Student: The target is a Pantoea ribbon-helix-helix protein containing a CopG domain.

Target sequence: MRHETLPFSAAVRMNEQDKEELRSMTGENPMYSESKIIRAAIRFFGAVSEDVRRDIIIASLNKEDVRPVMRRHGICVPTEMDESSLE

Starting minibinder: SAELSDDEFSKEEALHLLREVARALWPVVKEFASPEDKDLVRRFLRTGRASLEEARRIARIMRSVEERRPGPYAPYLALGELALEDLEANAS

The two are predicted to dock like this:
């Protein structure tokens, strides 16, 4: 019955733009809470190399788009898939 | 906190996340997986339904993507692992 809970927390302050961006992601299908989105983001970010993390953090602190950093490091952005490809 | 439903993916949410990861990895999986494994993943992509045992097998199939294509899919595979972790937590 009782499963392992999530016993740890962290707090981060963010500006209005970052908060609005996080909130907009909660409105997508299915609707995820902000904490679920943050958990997923941490898991994603933790799975890239240290060099990629460093470059993304620097780009973010400079308020730059991080997608070019991801592309330079060969992190794939999944392409759209239509239903016929399941054949 | 005492009730962590906002922090944990429900079974349905975790399966949806796993489905999205599988959808992203399908172009690679379809190139190398056995016919039986492709049928399983294809069925999951169509229905969104999987038992816990089926989800574990799907996750194992997706892990082999990293062996085939190291690097580009690693962060997406990590999302699949998160989905499986929460599925297992719901079952325990």
């Amino acid at each position: 019955m009782r499963h392992e809970t999530l016993p740890f927390s962290a707090a981060v302050r963010m500006n209005e733009q970052d908060k609005e961006e996080l909130r907009s992601m909660t409105g997508e299908n299915p609707m995820y809470s902000e904490s679920k989105i943050i958990r997923a983001a941490i898991r994603f970010f933790g799975a890239v190399s240290e060099d990629v993390r460093r470059d993304i953090i620097i780009a973010s602190l400079n308020k730059e788009d991080v997608r070019p950093v991801m592309r330079r490091h060969g992190i794939c952005v999944p392409t759209e898939m239509d239903e016929s490809s399941l054949e | 906190s005492a009730e962590l439903s906002d922090d944990e993916f429900s079974k349905e949410e975790a399966l949806h996340l796993l489905r999205e990861v599988a959808r992203a990895l399908w172009p690679v999986v379809k190139e190398f997986a056995s016919p039986e494994d492709k049928d399983l993943v294809r069925r999951f992509l169509r229905t969104g339904r999987a038992s816990l045992e089926e989800a574990r097998r799907i996750a194992r199939i997706m892990r082999s993507v990293e062996e085939r294509r190291p690097g580009p899919y690693a962060p997406y595979l990590a999302l699949g692992e998160l989905a499986l972790e929460d599925l297992e937590a719901n079952a325990s």

Every structure and effect on binding discussed here is computed rather than measured.

In which direction does binding move with p.Phe9Glu in the binder?

Tutor: Sharply downward, in the prediction. Phe9, in a binder loop, rests against target Tyr32 and Lys36, while the mutant cannot be placed reliably. A charged carboxylate probably cannot replace the ring's broad nonpolar surface. The starting design remains the incumbent.

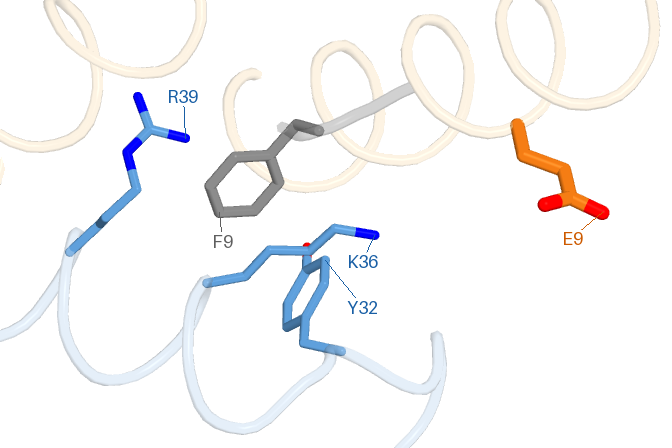
p.Phe9Glu laid onto the earlier pose, with the old side chain gray, the new one orange, and target Tyr32, Lys36 and Arg39 blue. In every panel, a dashed line is a polar contact in that particular model; some don't hold up in repeat predictions, and the text doesn't count them.

Student: Is binding diminished by p.Ala74Tyr?

Tutor: Yes, predicted binding is diminished, so alanine stays. Ala74, in binder helix 4, only grazes target Ala47, and the mutant has no dependable pose. Tyrosine may be too bulky here.

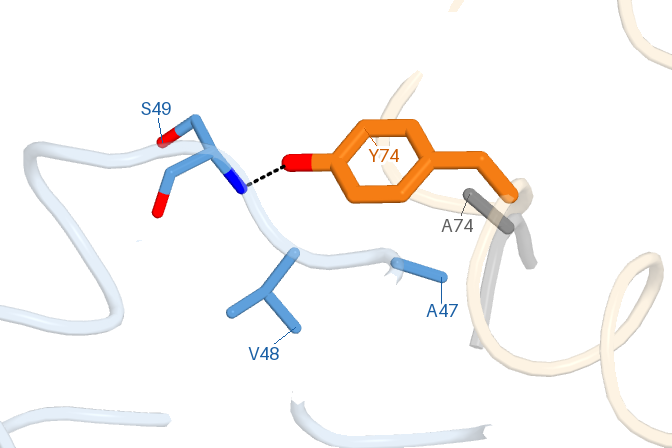
p.Ala74Tyr beside target Ala47, Val48 and Ser49.

Student: What does p.Glu8Met + p.Leu45Ile do to binding?

Tutor: It strengthens predicted binding, making this the incumbent. Binder loop residue 8 still touches target Leu6, though its backbone hydrogen bond to target Lys36 is absent in this model. In binder helix 2, Ile45 keeps leucine's contact with target Leu86 and adds target Met81. Binder Arg46 also settles against that leucine. Broader nonpolar packing may help, but neither substitution can be credited alone.

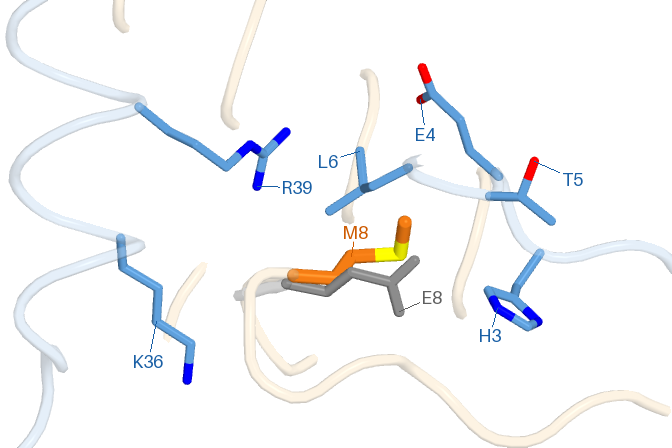
p.Glu8Met with target residues including Leu6, Lys36 and Arg39.

Student: Does the p.Glu85Arg mutant hold onto the target as well as before?

Tutor: No, it is expected to hold far less well and is dropped. Glu85, in binder helix 4, forms a salt bridge with target Arg43, whereas the mutant finds no convincing placement. Reversing the charge likely turns attraction into repulsion.

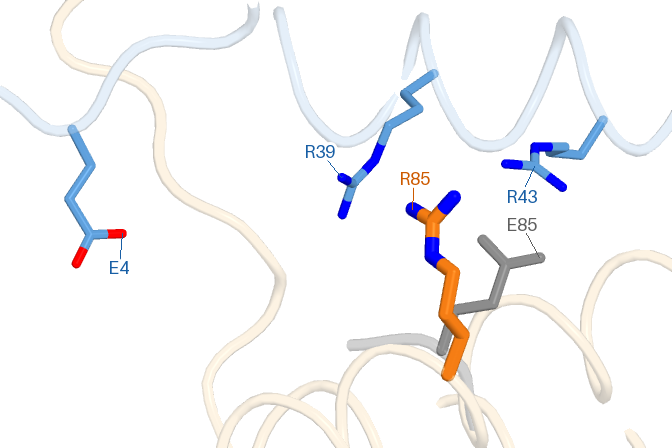
p.Glu85Arg near target Glu4, Arg39 and Arg43.

Student: Would I regret ordering p.Pro75Met + p.Tyr76Thr?

Tutor: Probably; modelled binding gets far worse, so the incumbent stands. In binder helix 4, Pro75 lies against target Phe44 and Val48. Binder Tyr76 contacts target Phe44, Cys76 and Pro78, and hydrogen-bonds to that cysteine's backbone. The mutant's pose is uncertain. It plausibly fits this hydrophobic patch poorly, though the substitutions' effects cannot be separated.

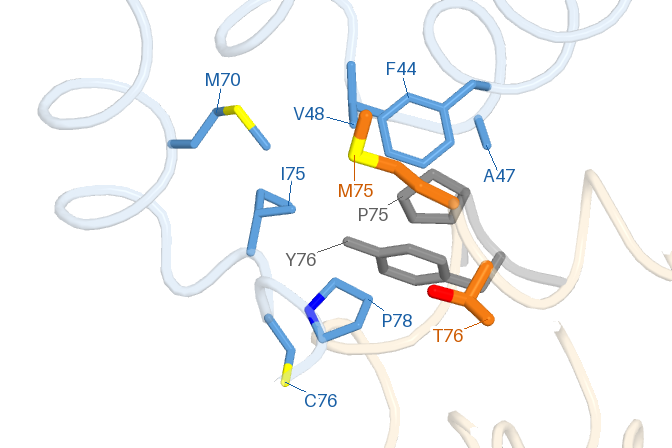
p.Pro75Met + p.Tyr76Thr among target residues including Phe44, Val48, Cys76 and Pro78.

Student: Which way does binding shift with p.Pro72Ala?

Tutor: Upward: predicted binding improves, and this becomes the incumbent. Position 72, in binder helix 4, stops touching target Gly74 but retains its backbone-to-backbone hydrogen bond with target Cys76. Binder Pro75 gains contact with target Ile75, while binder Leu82 loses target Arg39. Removing proline's ring may let the backbone settle more comfortably.

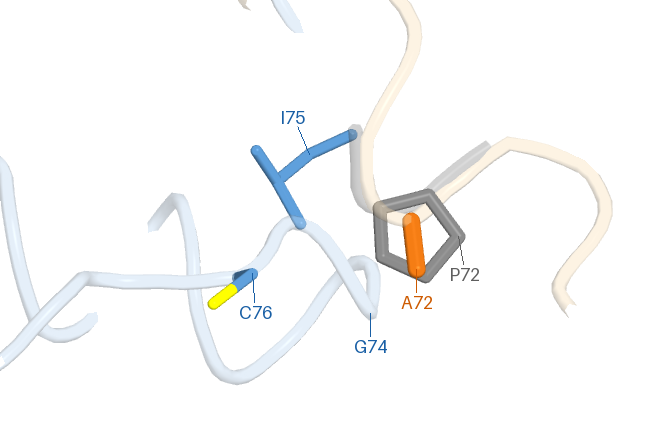
p.Pro72Ala alongside target Gly74, Ile75 and Cys76.

Student: Does p.Asp6Gln + p.Ala74Gly diminish binding?

Tutor: Yes, computed binding falls, and neither is kept. Binder loop residue Asp6 brushes target Ser33, Ser35 and Lys36; glutamine brushes only the lysine. Binder Gly74 skims target Ala47, as alanine does. These faint contacts explain little. Glycine might destabilize the helix, but its effect is not isolated.

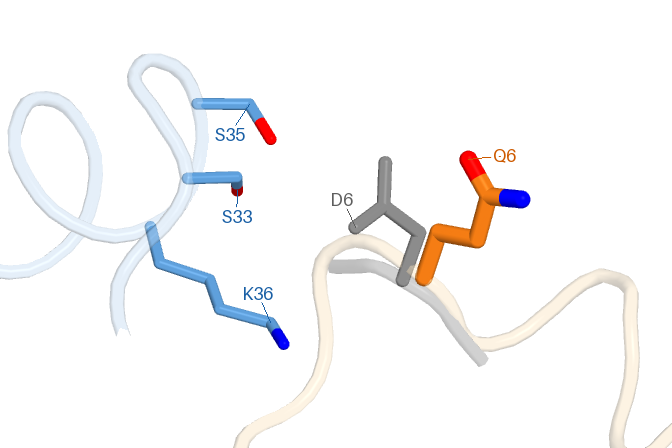
p.Asp6Gln near target Ser33, Ser35 and Lys36.

Student: What effect does p.Ala24Ile have?

Tutor: It strengthens modelled binding and is carried forward. Ala24, in binder helix 1, scarcely reaches target Pro78, whereas isoleucine packs against it. The larger hydrophobic side chain probably fills space beside the proline ring.

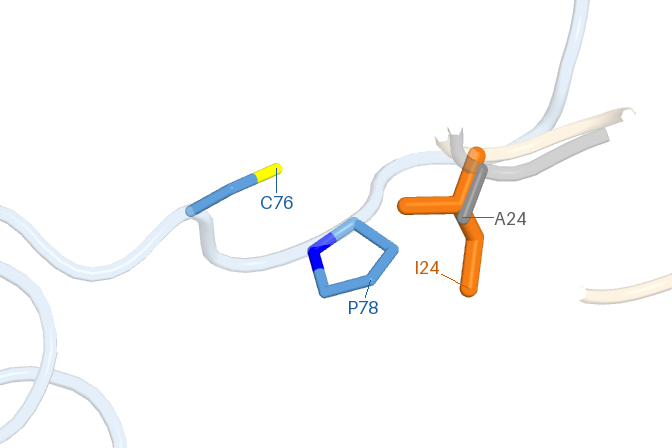
p.Ala24Ile beside target Cys76 and Pro78.

Student: With p.Glu13Trp, does the binder hold on as well as before?

Tutor: Yes, about as well, by prediction. Glu13, in binder helix 1, touches target Tyr32 and Lys36, with a backbone hydrogen bond to the former and a salt bridge to the latter. Tryptophan keeps only the packing. Binder His16 gains a hydrogen bond to target Tyr32, but binder Phe9 loses both partners. Gains and losses may cancel, and Glu13 stays.

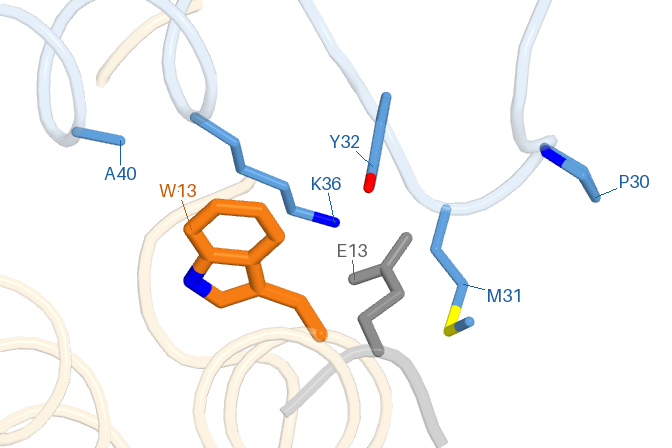
p.Glu13Trp with target residues including Pro30, Tyr32 and Lys36.

Student: Is p.Leu82Met something I'd regret ordering?

Tutor: Not really; expected binding is essentially unchanged. Leu82, in binder helix 4, sits against target Ala40 and Arg43, and methionine also reaches target Arg39. Either nonpolar side chain seems adequate to cover this stretch of target helix. The incumbent keeps leucine.

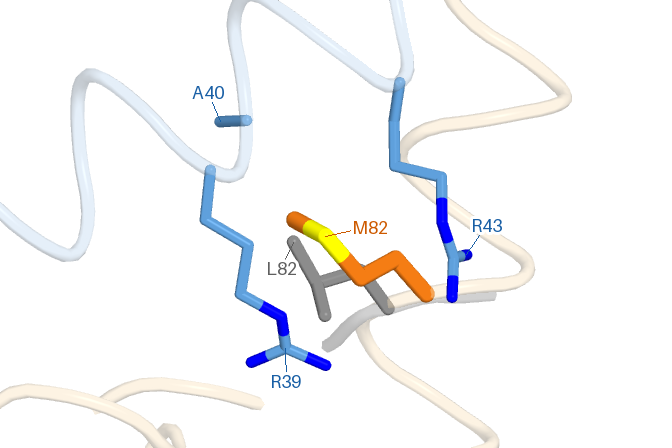
p.Leu82Met beside target Arg39, Ala40 and Arg43.

Student: What is the direction of any change with p.Tyr76Ala?

Tutor: Steeply downward for predicted binding, so tyrosine stays. Alanine makes no lasting target contact, giving up the packing against target Phe44, Cys76 and Pro78 and the hydrogen bond to the cysteine's backbone. This isolates binder Tyr76 as a likely anchor, whose loss could suffice to explain the earlier double mutant at 75 and 76.

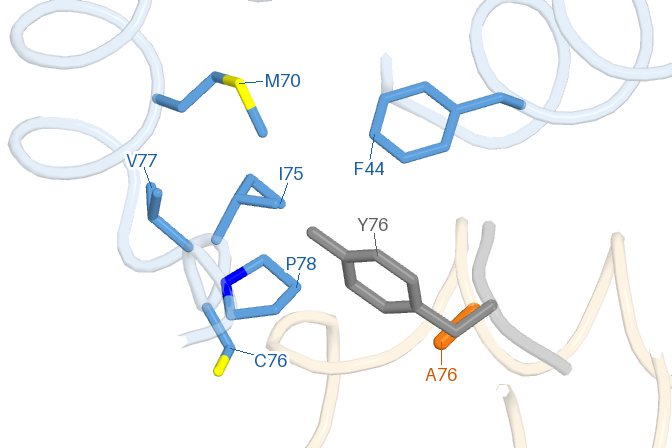
p.Tyr76Ala among target residues including Phe44, Cys76 and Pro78.

Student: Is binding reduced in the p.Glu12Phe mutant?

Tutor: No, it is computed to be about the same. Neither residue at this position in binder helix 1 touches the target consistently, so the ring presumably has nothing to bury itself against. Glu12 remains.

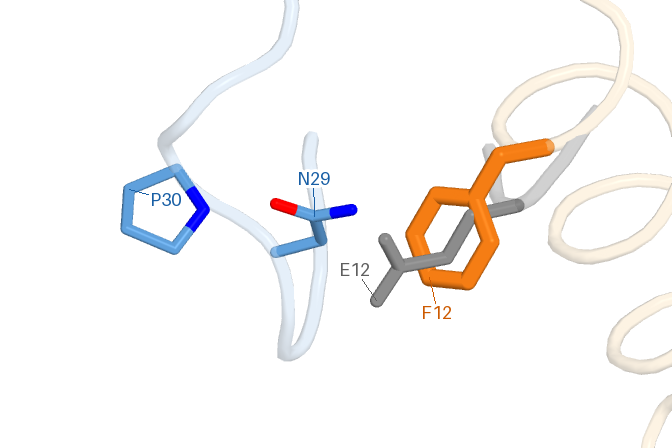
p.Glu12Phe with target Asn29 and Pro30.

Student: What does p.Ala72Ser do?

Tutor: Nothing notable; predicted binding holds steady, and alanine stays. Serine preserves the backbone bond with target Cys76 and adds a hydrogen bond to target Gly74's backbone. Elsewhere, binder Glu3 meets target Arg2, and binder Arg46 loses its salt bridge with target Glu87. Either small residue appears to suit position 72.

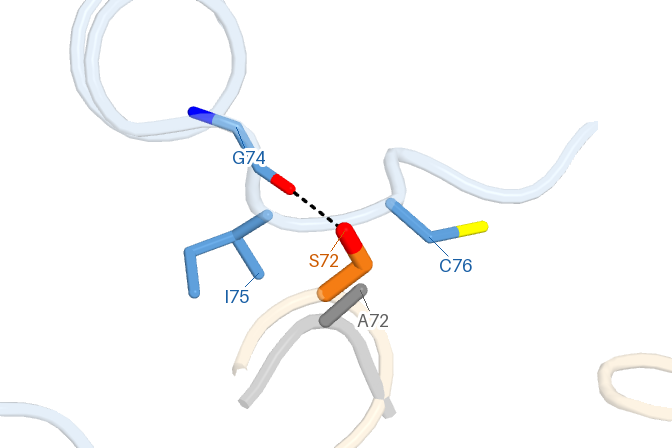
p.Ala72Ser alongside target Gly74, Ile75 and Cys76.

Student: Does p.Arg46Lys hold the target as well as the incumbent?

Tutor: Yes, about equally in the model. In binder helix 2, lysine keeps arginine's contact with target Leu86 but lacks the bridge to target Glu87, while binder Trp26 gains a hydrogen bond to target Ser85. That bridge looks dispensable, though Arg46 is retained.

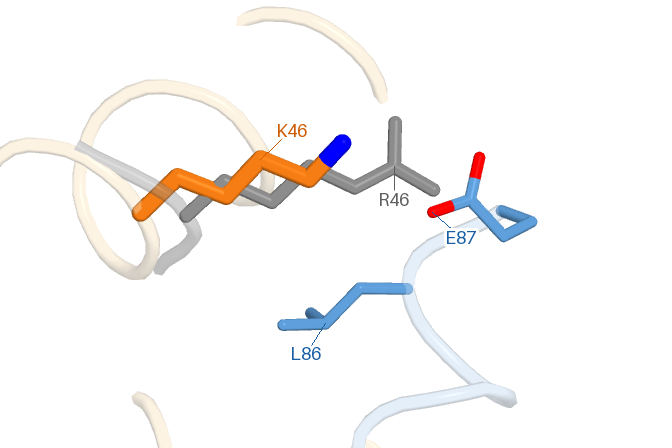
p.Arg46Lys near target Leu86 and Glu87.

Student: Would ordering p.Ile24Val be cause for regret?

Tutor: Not really; predicted binding hardly moves. Valine, also branched and hydrophobic, still rests on target Pro78, so it apparently reaches far enough where alanine falls short. Ile24 stays.

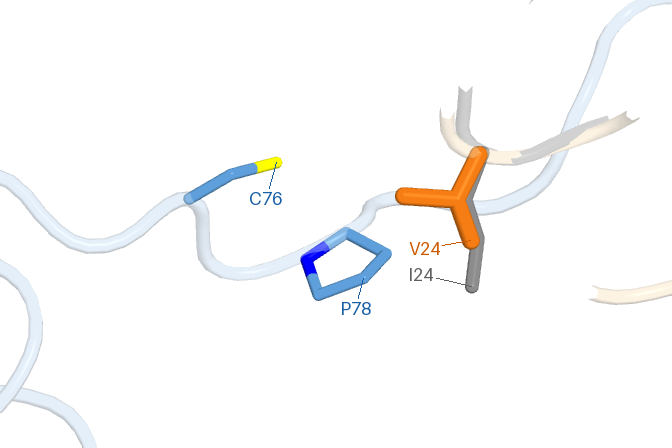
p.Ile24Val beside target Cys76 and Pro78.

Student: Which way, if any, does p.Asp6Glu move binding?

Tutor: Neither way appreciably, as computed. In the incumbent, binder Asp6 hydrogen-bonds to target Ser33 through both backbone and side chain. The longer glutamate only skims target Ser33, Ser35 and Lys36, suggesting those bonds contribute little. Asp6 remains.

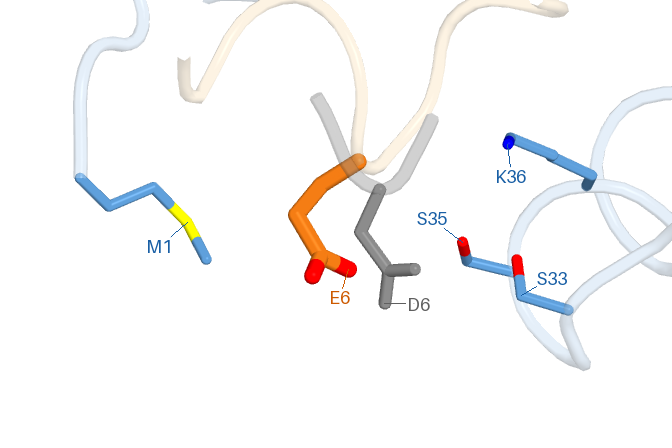
p.Asp6Glu with target Met1, Ser33, Ser35 and Lys36.

Student: Which design ranks best overall?

Tutor: The one carrying p.Glu8Met + p.Ala24Ile + p.Leu45Ile + p.Pro72Ala. It is predicted to bind far better than the start, with a confidently modelled interface.

Its sequence: SAELSDDMFSKEEALHLLREVARILWPVVKEFASPEDKDLVRRFIRTGRASLEEARRIARIMRSVEERRPGAYAPYLALGELALEDLEANAS

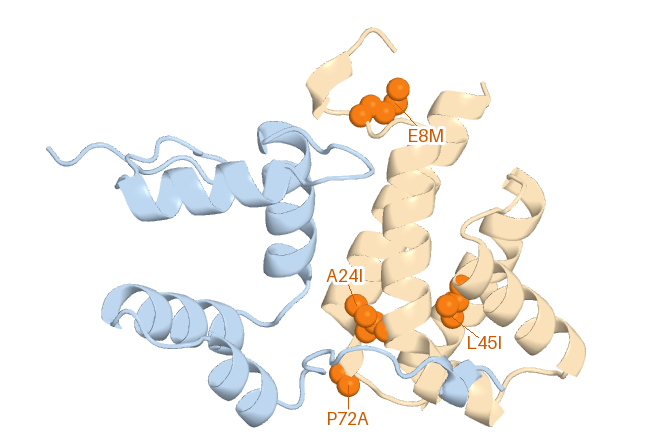
The whole final complex, with the target pale blue, the binder pale orange, and side chains differing from the start as orange spheres.

Student: So what does this target want from a binder?

Tutor: The predictions favor aromatic anchors, with binder Tyr76 against target Phe44, Cys76 and Pro78, and binder Phe9 against target Tyr32 and Lys36. They also favor an acid at binder 85 facing target Arg43. Binder Asp86 similarly pairs with target Arg39, though no mutant tests it.

Around these, they favor a branched hydrophobic residue at binder 24, alanine or serine over proline at 72, leucine or methionine at 82, and Met8 with Ile45, assessed only together. Binder positions 6, 12, 13 and 46 tolerate the single substitutions tried, without clear gain. They argue against stripping the rings from binder 9 or 76, placing a positive charge at 85, or putting something as large as tyrosine at 74.